User: I want to understand one surface of a target: the patch where a helix pair from a small designed binder sits across helices, a loop and strand residues. The target is a PadR N-terminal domain-containing transcription regulator from Actinomycetota, and the binder is a 64-residue minibinder. These are the starting sequences.

Target: MGKAKPGKPGSSCKVLSAVSDKRSMPRRFLQPSIMLLLAEEPAHGYALLDKLVAMGVAEKRLPLPLVYRTLLQLESRRLAGFGFAKPEGRGPARKVYHLTEKGWKELASWAESMQDVKSFACEFQERYETVLKGRKAKE

Starting binder: NESEREREMLREFIEQLRSIETPEELDAFFRRQVDALMARLSRRLFREALEAFFAAYDAVLARQ

Structure prediction before any mutation:
Amino acid sequence: MGKAKPGKPGSSCKVLSAVSDKRSMPRRFLQPSIMLLLAEEPAHGYALLDKLVAMGVAEKRLPLPLVYRTLLQLESRRLAGFGFAKPEGRGPARKVYHLTEKGWKELASWAESMQDVKSFACEFQERYETVLKGRKAKE
Amino acid sequence: NESEREREMLREFIEQLRSIETPEELDAFFRRQVDALMARLSRRLFREALEAFFAAYDAVLARQ
């Protein structure tokens, strides 16, 4: 087990082992998160919800209709399109969403804006770590 | 026409929402219905189903 910090200076933020990273991100990031997931691969709403939970963006109790509302908003703005895929041997065909070219451009703008969010999160974590170390040194 | 059958499906969905008393049961009900709703309803009527869901969801939360 290494004794040195494994990370590179100024290139990453690390979550302290004592801090849970199970907290979900604010609902305002739901749309860009769904767009990112669609950029990774086409998906239907159930799959998107499962992936959002795995990313830590959503809690398990996030209502599935919220995912579909977001998909309809993306569709109306022509940021997402869809096709139909029929599950083998069962049930009605499912709407499978994909990101359009316009959606890719919008996602790129979101990625740019995420840099400010990253900078804030990094500064918050660094300040908290300093506070914890100072508190622990006085014990 | 198909629009009238679609509206009847939507009305039945909305009526069933009103009998459900918890957010968890509302979501479970939607999960069972969503594929059929998407297959049969126009985009406009499916959006109406979503809005009806959220109205019911808010009403249930207000009673808790």

What does the binder touch?

Advisor: The patch is largely greasy, with charge around it. The target's Y46, L64, P65, L66, Y68 and L72 offer hydrophobic surface on helices, and P63 and P92 add loop prolines. Around them lie target charges: R61, R69, R94 and K95 are positive, E75 negative. The binder answers with its helices 2 and 3. Its F30, V34, F46, L50, F53 and F54 cover the greasy part, while its D35, R43 and E51 pair with the target's R94, E75 and R69. The structures and the outcomes we discuss all come from computational prediction; none of this has been measured.

User: Start with binder D27, on helix 2. It rests on the target's P63 and hydrogen-bonds to the backbone of L64. What is the expected affinity change for the D27N mutant?

Advisor: An increase, by prediction, so N27 joins the incumbent. The side chain keeps its bond to the L64 backbone, adds one to the L62 backbone, and touches L64 as well as P63. The likely reason is that a neutral amide suits this stretch of exposed backbone better than a negative charge does. Nearby, binder E24 also gains a salt bridge with target R61, and Y57 a hydrogen bond to that residue's backbone, so N27 may not account for everything.

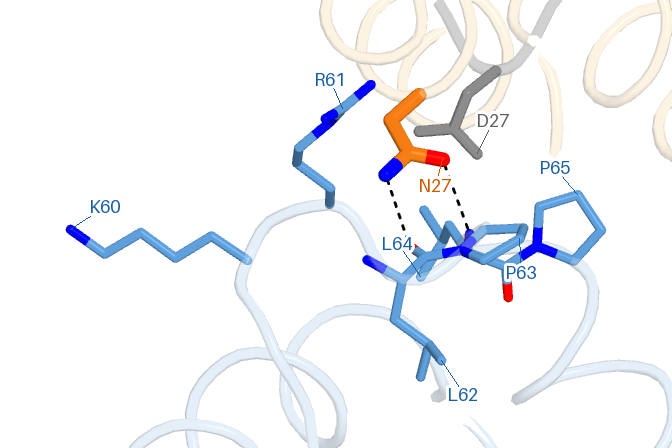
D27N on the binder, with the old side chain in gray, the new one in orange and target residues K60, R61, L62, P63, L64 and P65 in blue. The close-ups each come from a single predicted structure, whose polar contacts are dashed; the text follows the consensus of the predictions, so the two can differ.

User: Next is D35, further along helix 2, where it forms a salt bridge with the target's R94. With respect to the target, does the D35I mutant bind more tightly than the incumbent?

Advisor: No; predicted binding is far weaker, and D35 stays. The model can't place I35 reliably, so there are no new contacts to interpret. What is certain is that isoleucine has no charge to offer R94, and losing that pairing probably contributes.

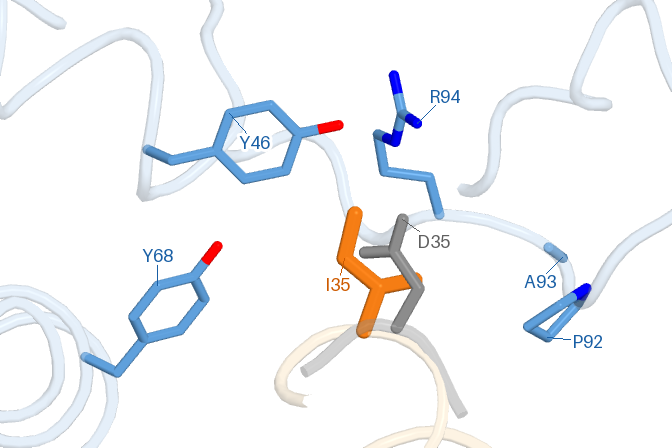
D35I laid onto the earlier design's pose, with target residues Y46, Y68, P92, A93 and R94.

User: Back to position 27, where the asparagine now bonds to the backbone of L62 and L64. How would you categorise N27Q: affinity-enhancing, affinity-reducing or affinity-neutral?

Advisor: Affinity-reducing, and by a large predicted margin. Glutamine carries the same amide on a longer side chain. It holds on to P63 and the L64 backbone but loses the bond to L62 and the contact with L64's side of the patch. The extra length probably puts the amide in a poorer place, so the incumbent keeps N27.

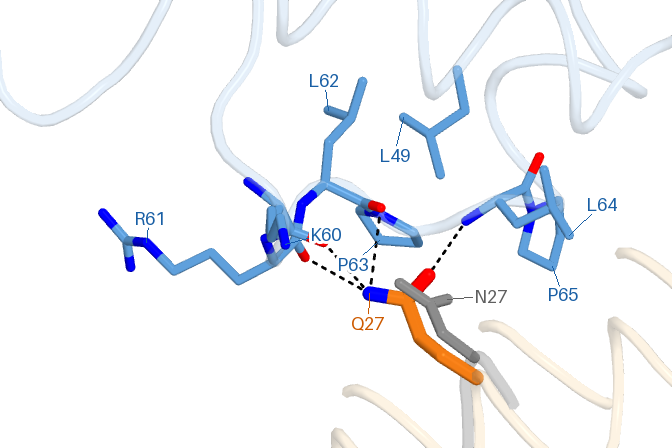
N27Q on the binder, with target residues L49, K60, R61, L62, P63, L64 and P65.

User: Y57 sits near the end of helix 3, against the target's P63, with a hydrogen bond to the backbone of R61. Does Y57F weaken binding?

Advisor: Yes, the prediction is that it does. F57 still lies against P63, but without the hydroxyl it can't make the bond to R61's backbone. That lost bond is the simplest explanation, though the neighbouring F53 also loses its contact with P63. Y57 remains.

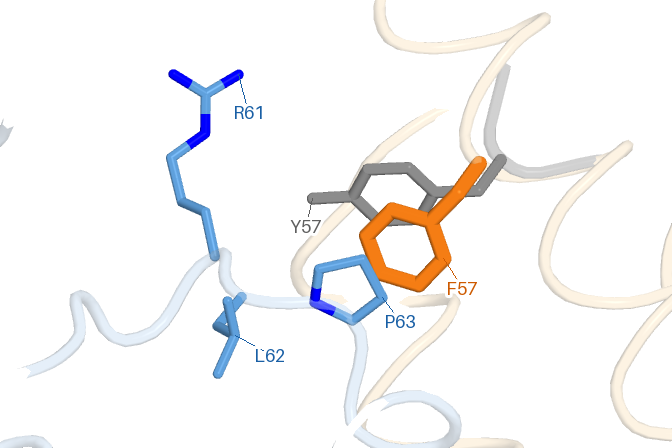
Y57F on the binder, with target residues R61, L62 and P63.

User: R31, on helix 2, lies over the target's Y46 and L64. True or false: the R31E mutant would outperform the incumbent in binding the target.

Advisor: False; it is predicted to underperform. E31 still reaches Y46 but no longer L64. Glutamate is shorter than arginine and probably covers less of the greasy surface here. The incumbent keeps R31.

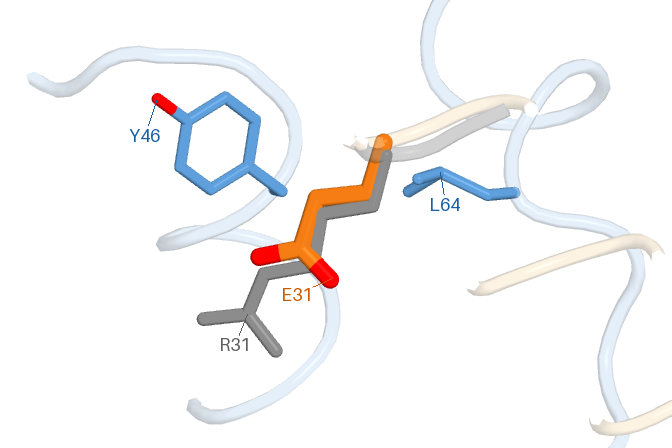
R31E on the binder, with target residues Y46 and L64.

User: What about removing the amide at position 27 altogether? Would N27A make the binder better?

Advisor: Probably not; it looks far worse in the predictions. The position of A27 is not modelled with confidence, so its contacts can't be read. Still, alanine has no polar group with which to replace the bonds N27 makes to the backbone of L62 and L64, and that probably matters. Asparagine stays once more.

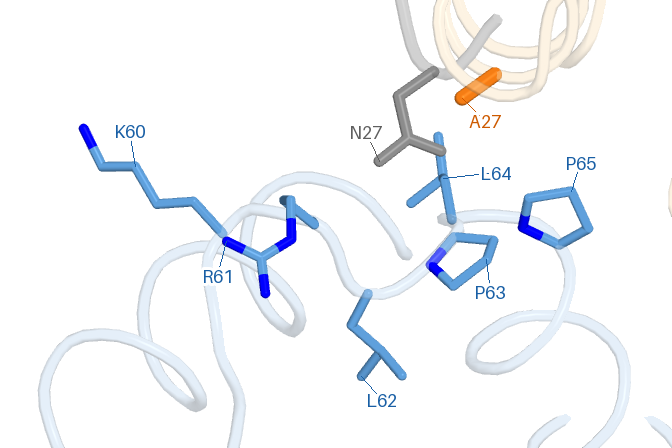
N27A on the binder, with target residues K60, R61, L62, P63, L64 and P65.

User: F54, on helix 3, spreads over four target residues: P63, P65, L66 and R69. What is the expected affinity change for the F54V mutant?

Advisor: A decrease, according to the model. V54 loses P63 and keeps only marginal contact with P65, L66 and R69. Valine is greasy but much smaller than phenylalanine, so it probably leaves part of this surface uncovered. N27 also loses its contacts with P63 and L64. The incumbent is unchanged.

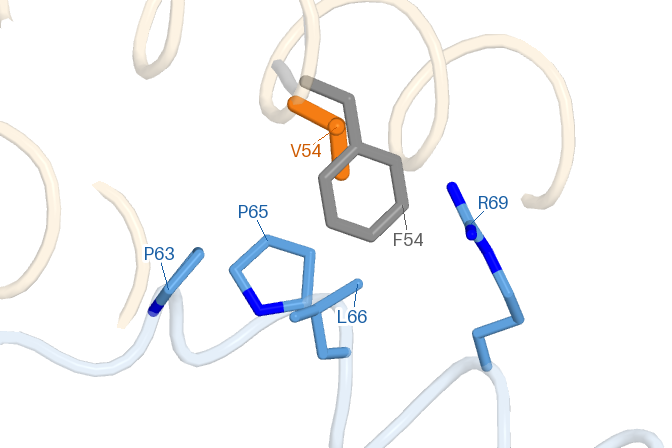
F54V on the binder, with target residues P63, P65, L66 and R69.

User: Now a charged side chain at position 57, in place of the tyrosine that touches P63 and bonds to the R61 backbone. Does the Y57K mutant bind the target more tightly than the incumbent?

Advisor: No; binding is predicted to be far weaker. K57 makes only slight contact with P63 and has no bond to R61. The disturbance spreads: E24 loses its salt bridge with R61, and N27 loses both of its backbone bonds. A flexible, positive chain is probably a poor substitute for an aromatic ring against a proline, particularly with the target's own positive R61 close by. Y57 stays.

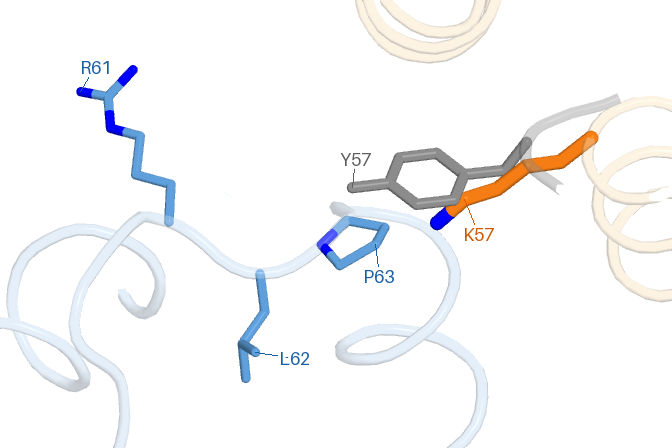
Y57K on the binder, with target residues R61, L62 and P63.

User: A36 is on helix 2, at the margin of the interface, just grazing the target's P92. Categorise A36H: affinity-enhancing, affinity-reducing or affinity-neutral?

Advisor: Affinity-neutral, as far as the predictions can tell. H36 grazes P92 just as A36 does, so the larger ring gains no real foothold. With nothing to choose between them, the incumbent keeps alanine.

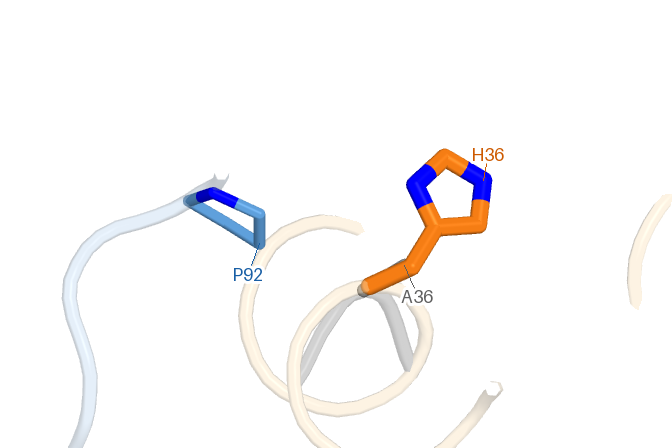
A36H on the binder, with target residue P92.

User: P23 is at the start of helix 2 and leans on the target's R61. Does P23Q weaken binding?

Advisor: Yes, and the predicted loss is large. Q23 has only a faint contact with R61, and two neighbours let go of the same residue: E24 loses its salt bridge and Q64 its hydrogen bond. Proline's compact, rigid shape may help hold this corner together, but these contacts alone don't fully explain so big a drop. P23 is kept.

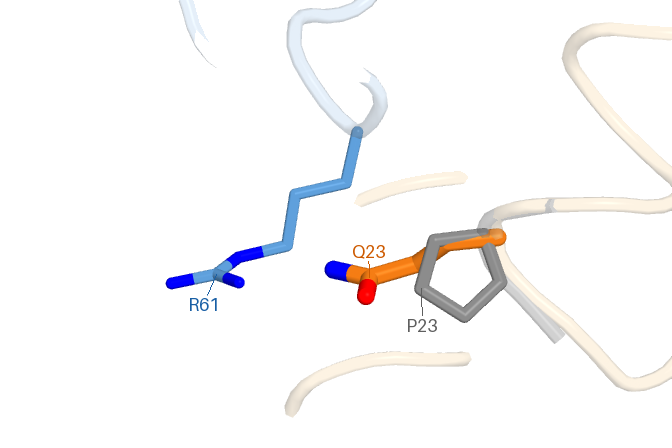
P23Q on the binder, with target residue R61.

User: Position 57 again, this time with a greasy side chain that isn't aromatic. True or false: the Y57I mutant would outperform the incumbent.

Advisor: False; it is predicted to underperform badly. I57 still touches P63, but the bond to the R61 backbone is gone, and F53 and F54 both lose their hold on P63. A new hydrogen bond between binder D35 and target Y46 doesn't make up for it. Phenylalanine, which lacks only the hydroxyl, costs less here than isoleucine or lysine, so the aromatic ring probably matters as well as the bond. The incumbent still has Y57.

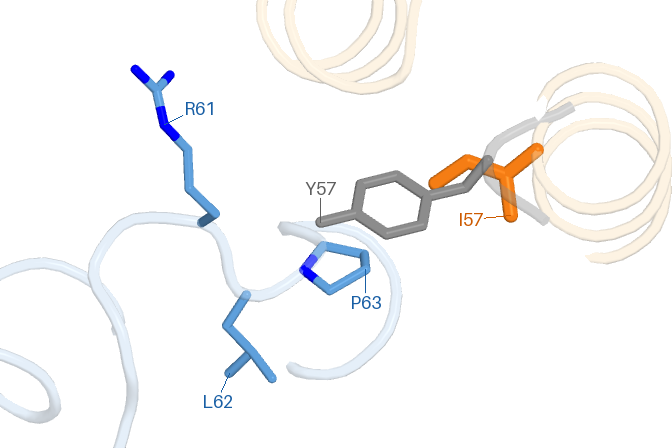
Y57I on the binder, with target residues R61, L62 and P63.

User: And a charge at position 54, where phenylalanine covers P63, P65, L66 and R69? Would F54K make the binder better?

Advisor: Probably not; it looks far worse. K54 has no lasting contact with the target in the model, and E51 loses its salt bridge with R69. A positive side chain is a poor match for greasy P65 and L66, and is probably repelled by R69. Valine at this position costs less, which fits a site that wants grease and bulk together. F54 stays.

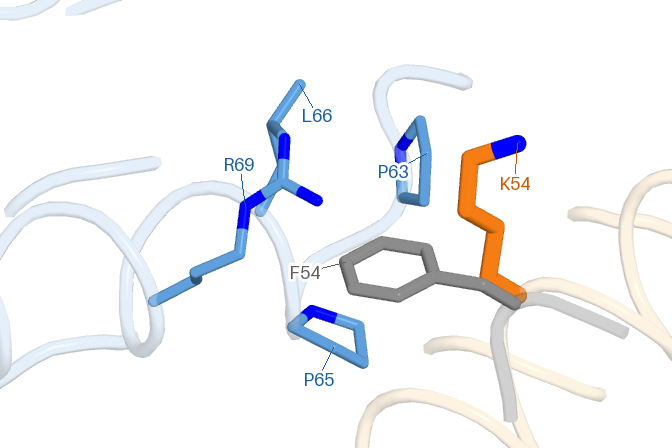
F54K on the binder, with target residues P63, P65, L66 and R69.

User: Its neighbour F53 touches the target's P63 and P65. What is the expected affinity change for the F53V mutant?

Advisor: A decrease, by prediction. V53 keeps P65 but not P63, probably because it is smaller. Around it, F54 also loses P63 and Y57 loses its bond to the R61 backbone, although Y57 picks up P65. The drop may therefore reflect the whole cluster more than position 53 alone. The incumbent keeps F53.

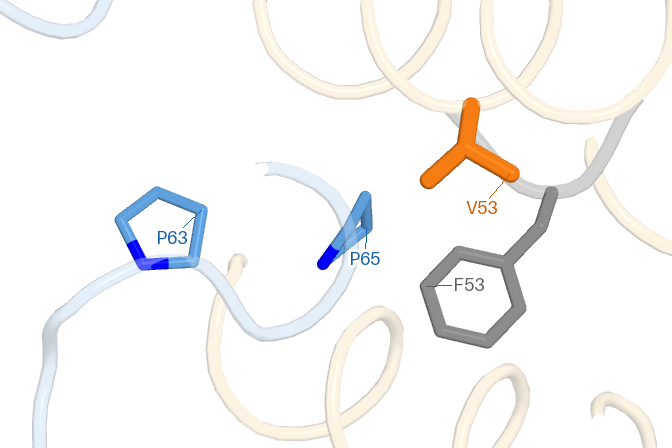
F53V on the binder, with target residues P63 and P65.

User: M38, on helix 2, lies against the target's Y68 and K95. Does the M38Q mutant bind more tightly than the incumbent?

Advisor: Yes, it is predicted to bind more tightly, and Q38 is carried forward. The glutamine keeps both contacts and adds a hydrogen bond to target Y97. D35 also gains a hydrogen bond, to Y46, while Q64 loses its own to R61. A polar side chain that still covers Y68 seems to suit this mixed spot, but whether the new bond to Y97 drives the gain isn't settled by this mutant.

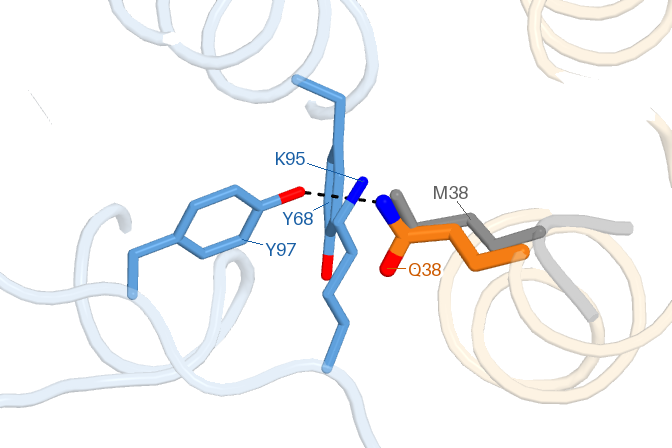
M38Q on the binder, with target residues Y68, K95 and Y97.

User: With Q38 in place, D35 bonds to Y46 as well as pairing with R94. Categorise D35I against this new incumbent: affinity-enhancing, affinity-reducing or affinity-neutral?

Advisor: Affinity-reducing, on the model's evidence. This time I35 can be placed, and it touches P92 and R94. It has neither the salt bridge nor the hydrogen bond, and V34 loses its contact with Y46. Greasy contact apparently can't stand in for a negative charge facing R94. D35 holds its place.

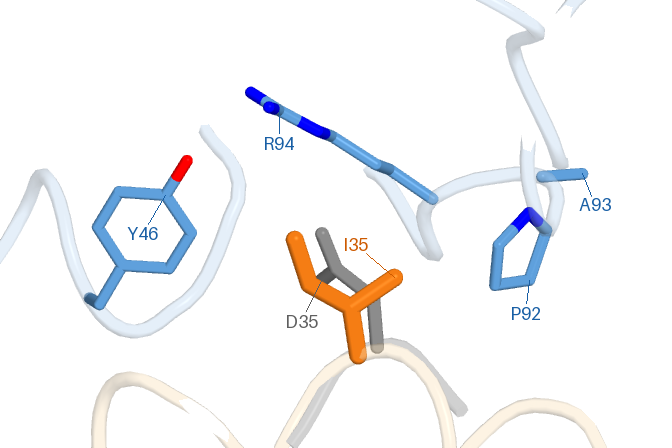
D35I on the binder, with target residues Y46, P92, A93 and R94.

User: So how much does the hydrogen bond from Q38 to Y97 matter? Does Q38I weaken binding?

Advisor: No, predicted binding looks about the same. I38 keeps Y68 and K95 and gives up the bond to Y97, while D35 gains contact with P92, which may compensate. The bond is evidently not essential, so the earlier gain from replacing methionine can't be pinned on it. The incumbent keeps Q38.

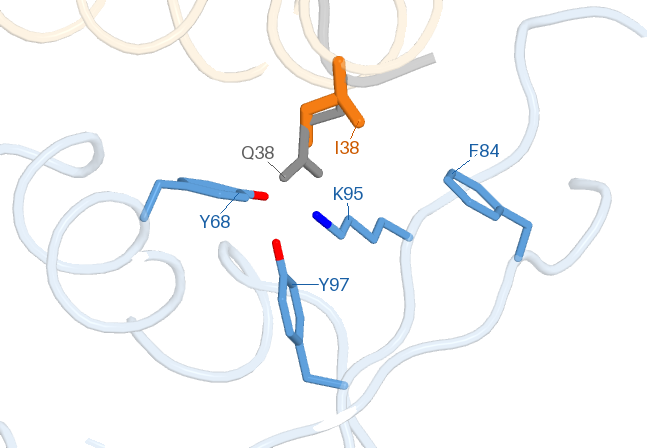
Q38I on the binder, with target residues Y68, F84, K95 and Y97.

User: E24, near the start of helix 2, has a salt bridge with the target's R61. True or false: the E24Y mutant would outperform the incumbent.

Advisor: False; the two are predicted to tie. Y24 finds no stable contact, and the salt bridge is gone, yet the outcome hardly moves. That pairing is probably worth little, perhaps because it sits at the edge of the interface. It also suggests that losing it was not the main problem with P23Q. E24 stays.

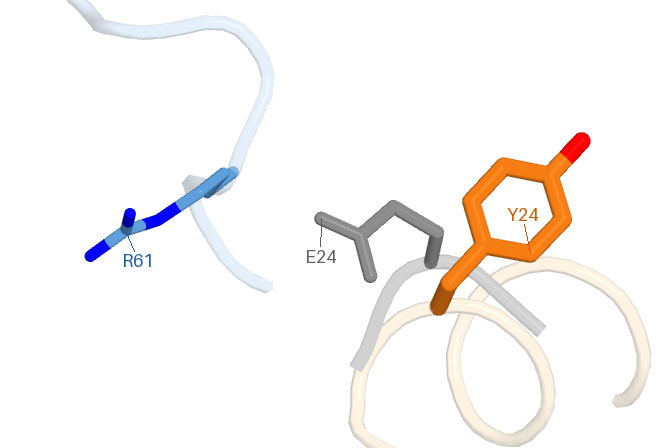
E24Y on the binder, with target residue R61.

User: R43, on helix 3, touches the target's L72 and E75 and forms a salt bridge with E75. Would R43N make the binder better?

Advisor: Probably, yes; the model favors it, and N43 enters the incumbent. The salt bridge goes, but N43 hydrogen-bonds to both E75 and K95 and stays against L72. A short, neutral polar side chain can probably serve a negative and a positive neighbour at once, where arginine suits only the negative one. Elsewhere, D35 gains P92 and R47 gains L72, while N27 loses its bond to the L62 backbone.

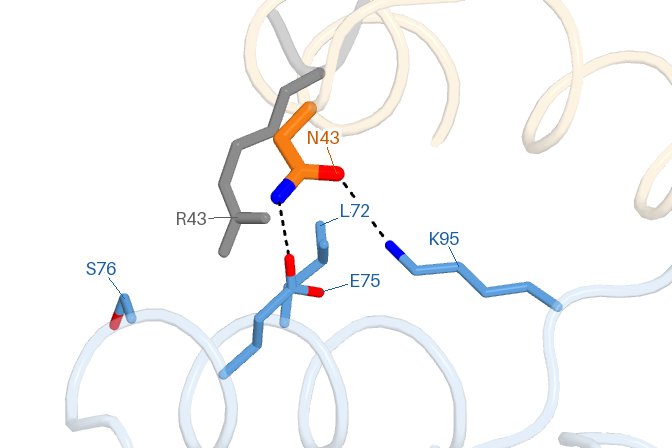
R43N on the binder, with target residues L72, E75, S76 and K95.

User: D35 now touches P92 and R94, pairs with R94 and bonds to Y46. What is the expected affinity change for the D35G mutant?

Advisor: A decrease, by prediction. Glycine has no side chain, so the salt bridge and the hydrogen bond both vanish, leaving only slight contact with P92 and R94. V34 loses Y46, A36 loses P92 and N43 loses L72, while N27 regains its bond to the L62 backbone. The lost charge is probably the main cost, as with isoleucine. The incumbent keeps D35.

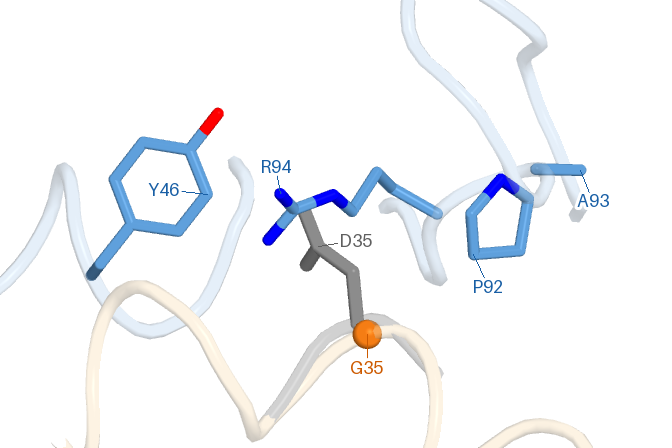
D35G on the binder, with target residues Y46, P92, A93 and R94.

User: Which design stands at the end, and how does it compare with the start?

Advisor: It is the starting binder with D27N/M38Q/R43N, and it is predicted to bind far better than the start.

Final binder: NESEREREMLREFIEQLRSIETPEELNAFFRRQVDALQARLSNRLFREALEAFFAAYDAVLARQ

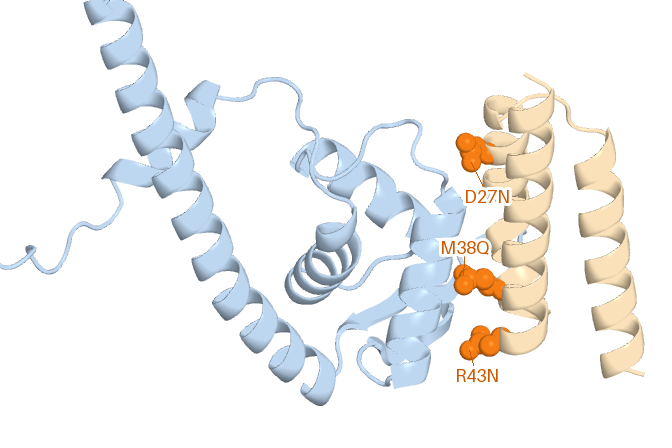
The whole final complex, with the target in pale blue, the binder in pale orange and the side chains that differ from the start as orange spheres.

User: What does this target want from a binder, then?

Advisor: The predictions favor large aromatic side chains over its proline-rich, greasy ridge. Binder F54 should stay big and hydrophobic over P65, L66 and R69: valine costs affinity in the model and lysine costs more. F53 also does better than valine beside P63 and P65. Position 57 wants tyrosine, for both its ring and its hydroxyl; phenylalanine is the mildest of the losses there, isoleucine and lysine the heavier ones.

The charged rim asks for matched partners. Position 35 needs its negative charge facing the target's R94, since isoleucine, tried twice, and glycine all lose. R31 is favored over glutamate beside Y46 and L64. At position 43, an asparagine between E75 and K95 is predicted to beat an arginine that pairs with E75 alone, so a salt bridge is not always the best choice.

Position 27 favors asparagine: aspartate, glutamine and alanine all do worse. Its backbone bonds offer a plausible reason, though they shift as the design changes, and N27 is not among the steady contacts of the final model. At position 38, glutamine improves on methionine but ties with isoleucine, so coverage of Y68 and K95 may matter as much as the bond to Y97.

Positions 24 and 36 tolerate the changes tried and leave room to vary. P23 is best left alone, even though its contacts don't fully say why. Above all, the predictions warn against shrinking the aromatics, placing a lysine among them, or removing the negative charge opposite R94.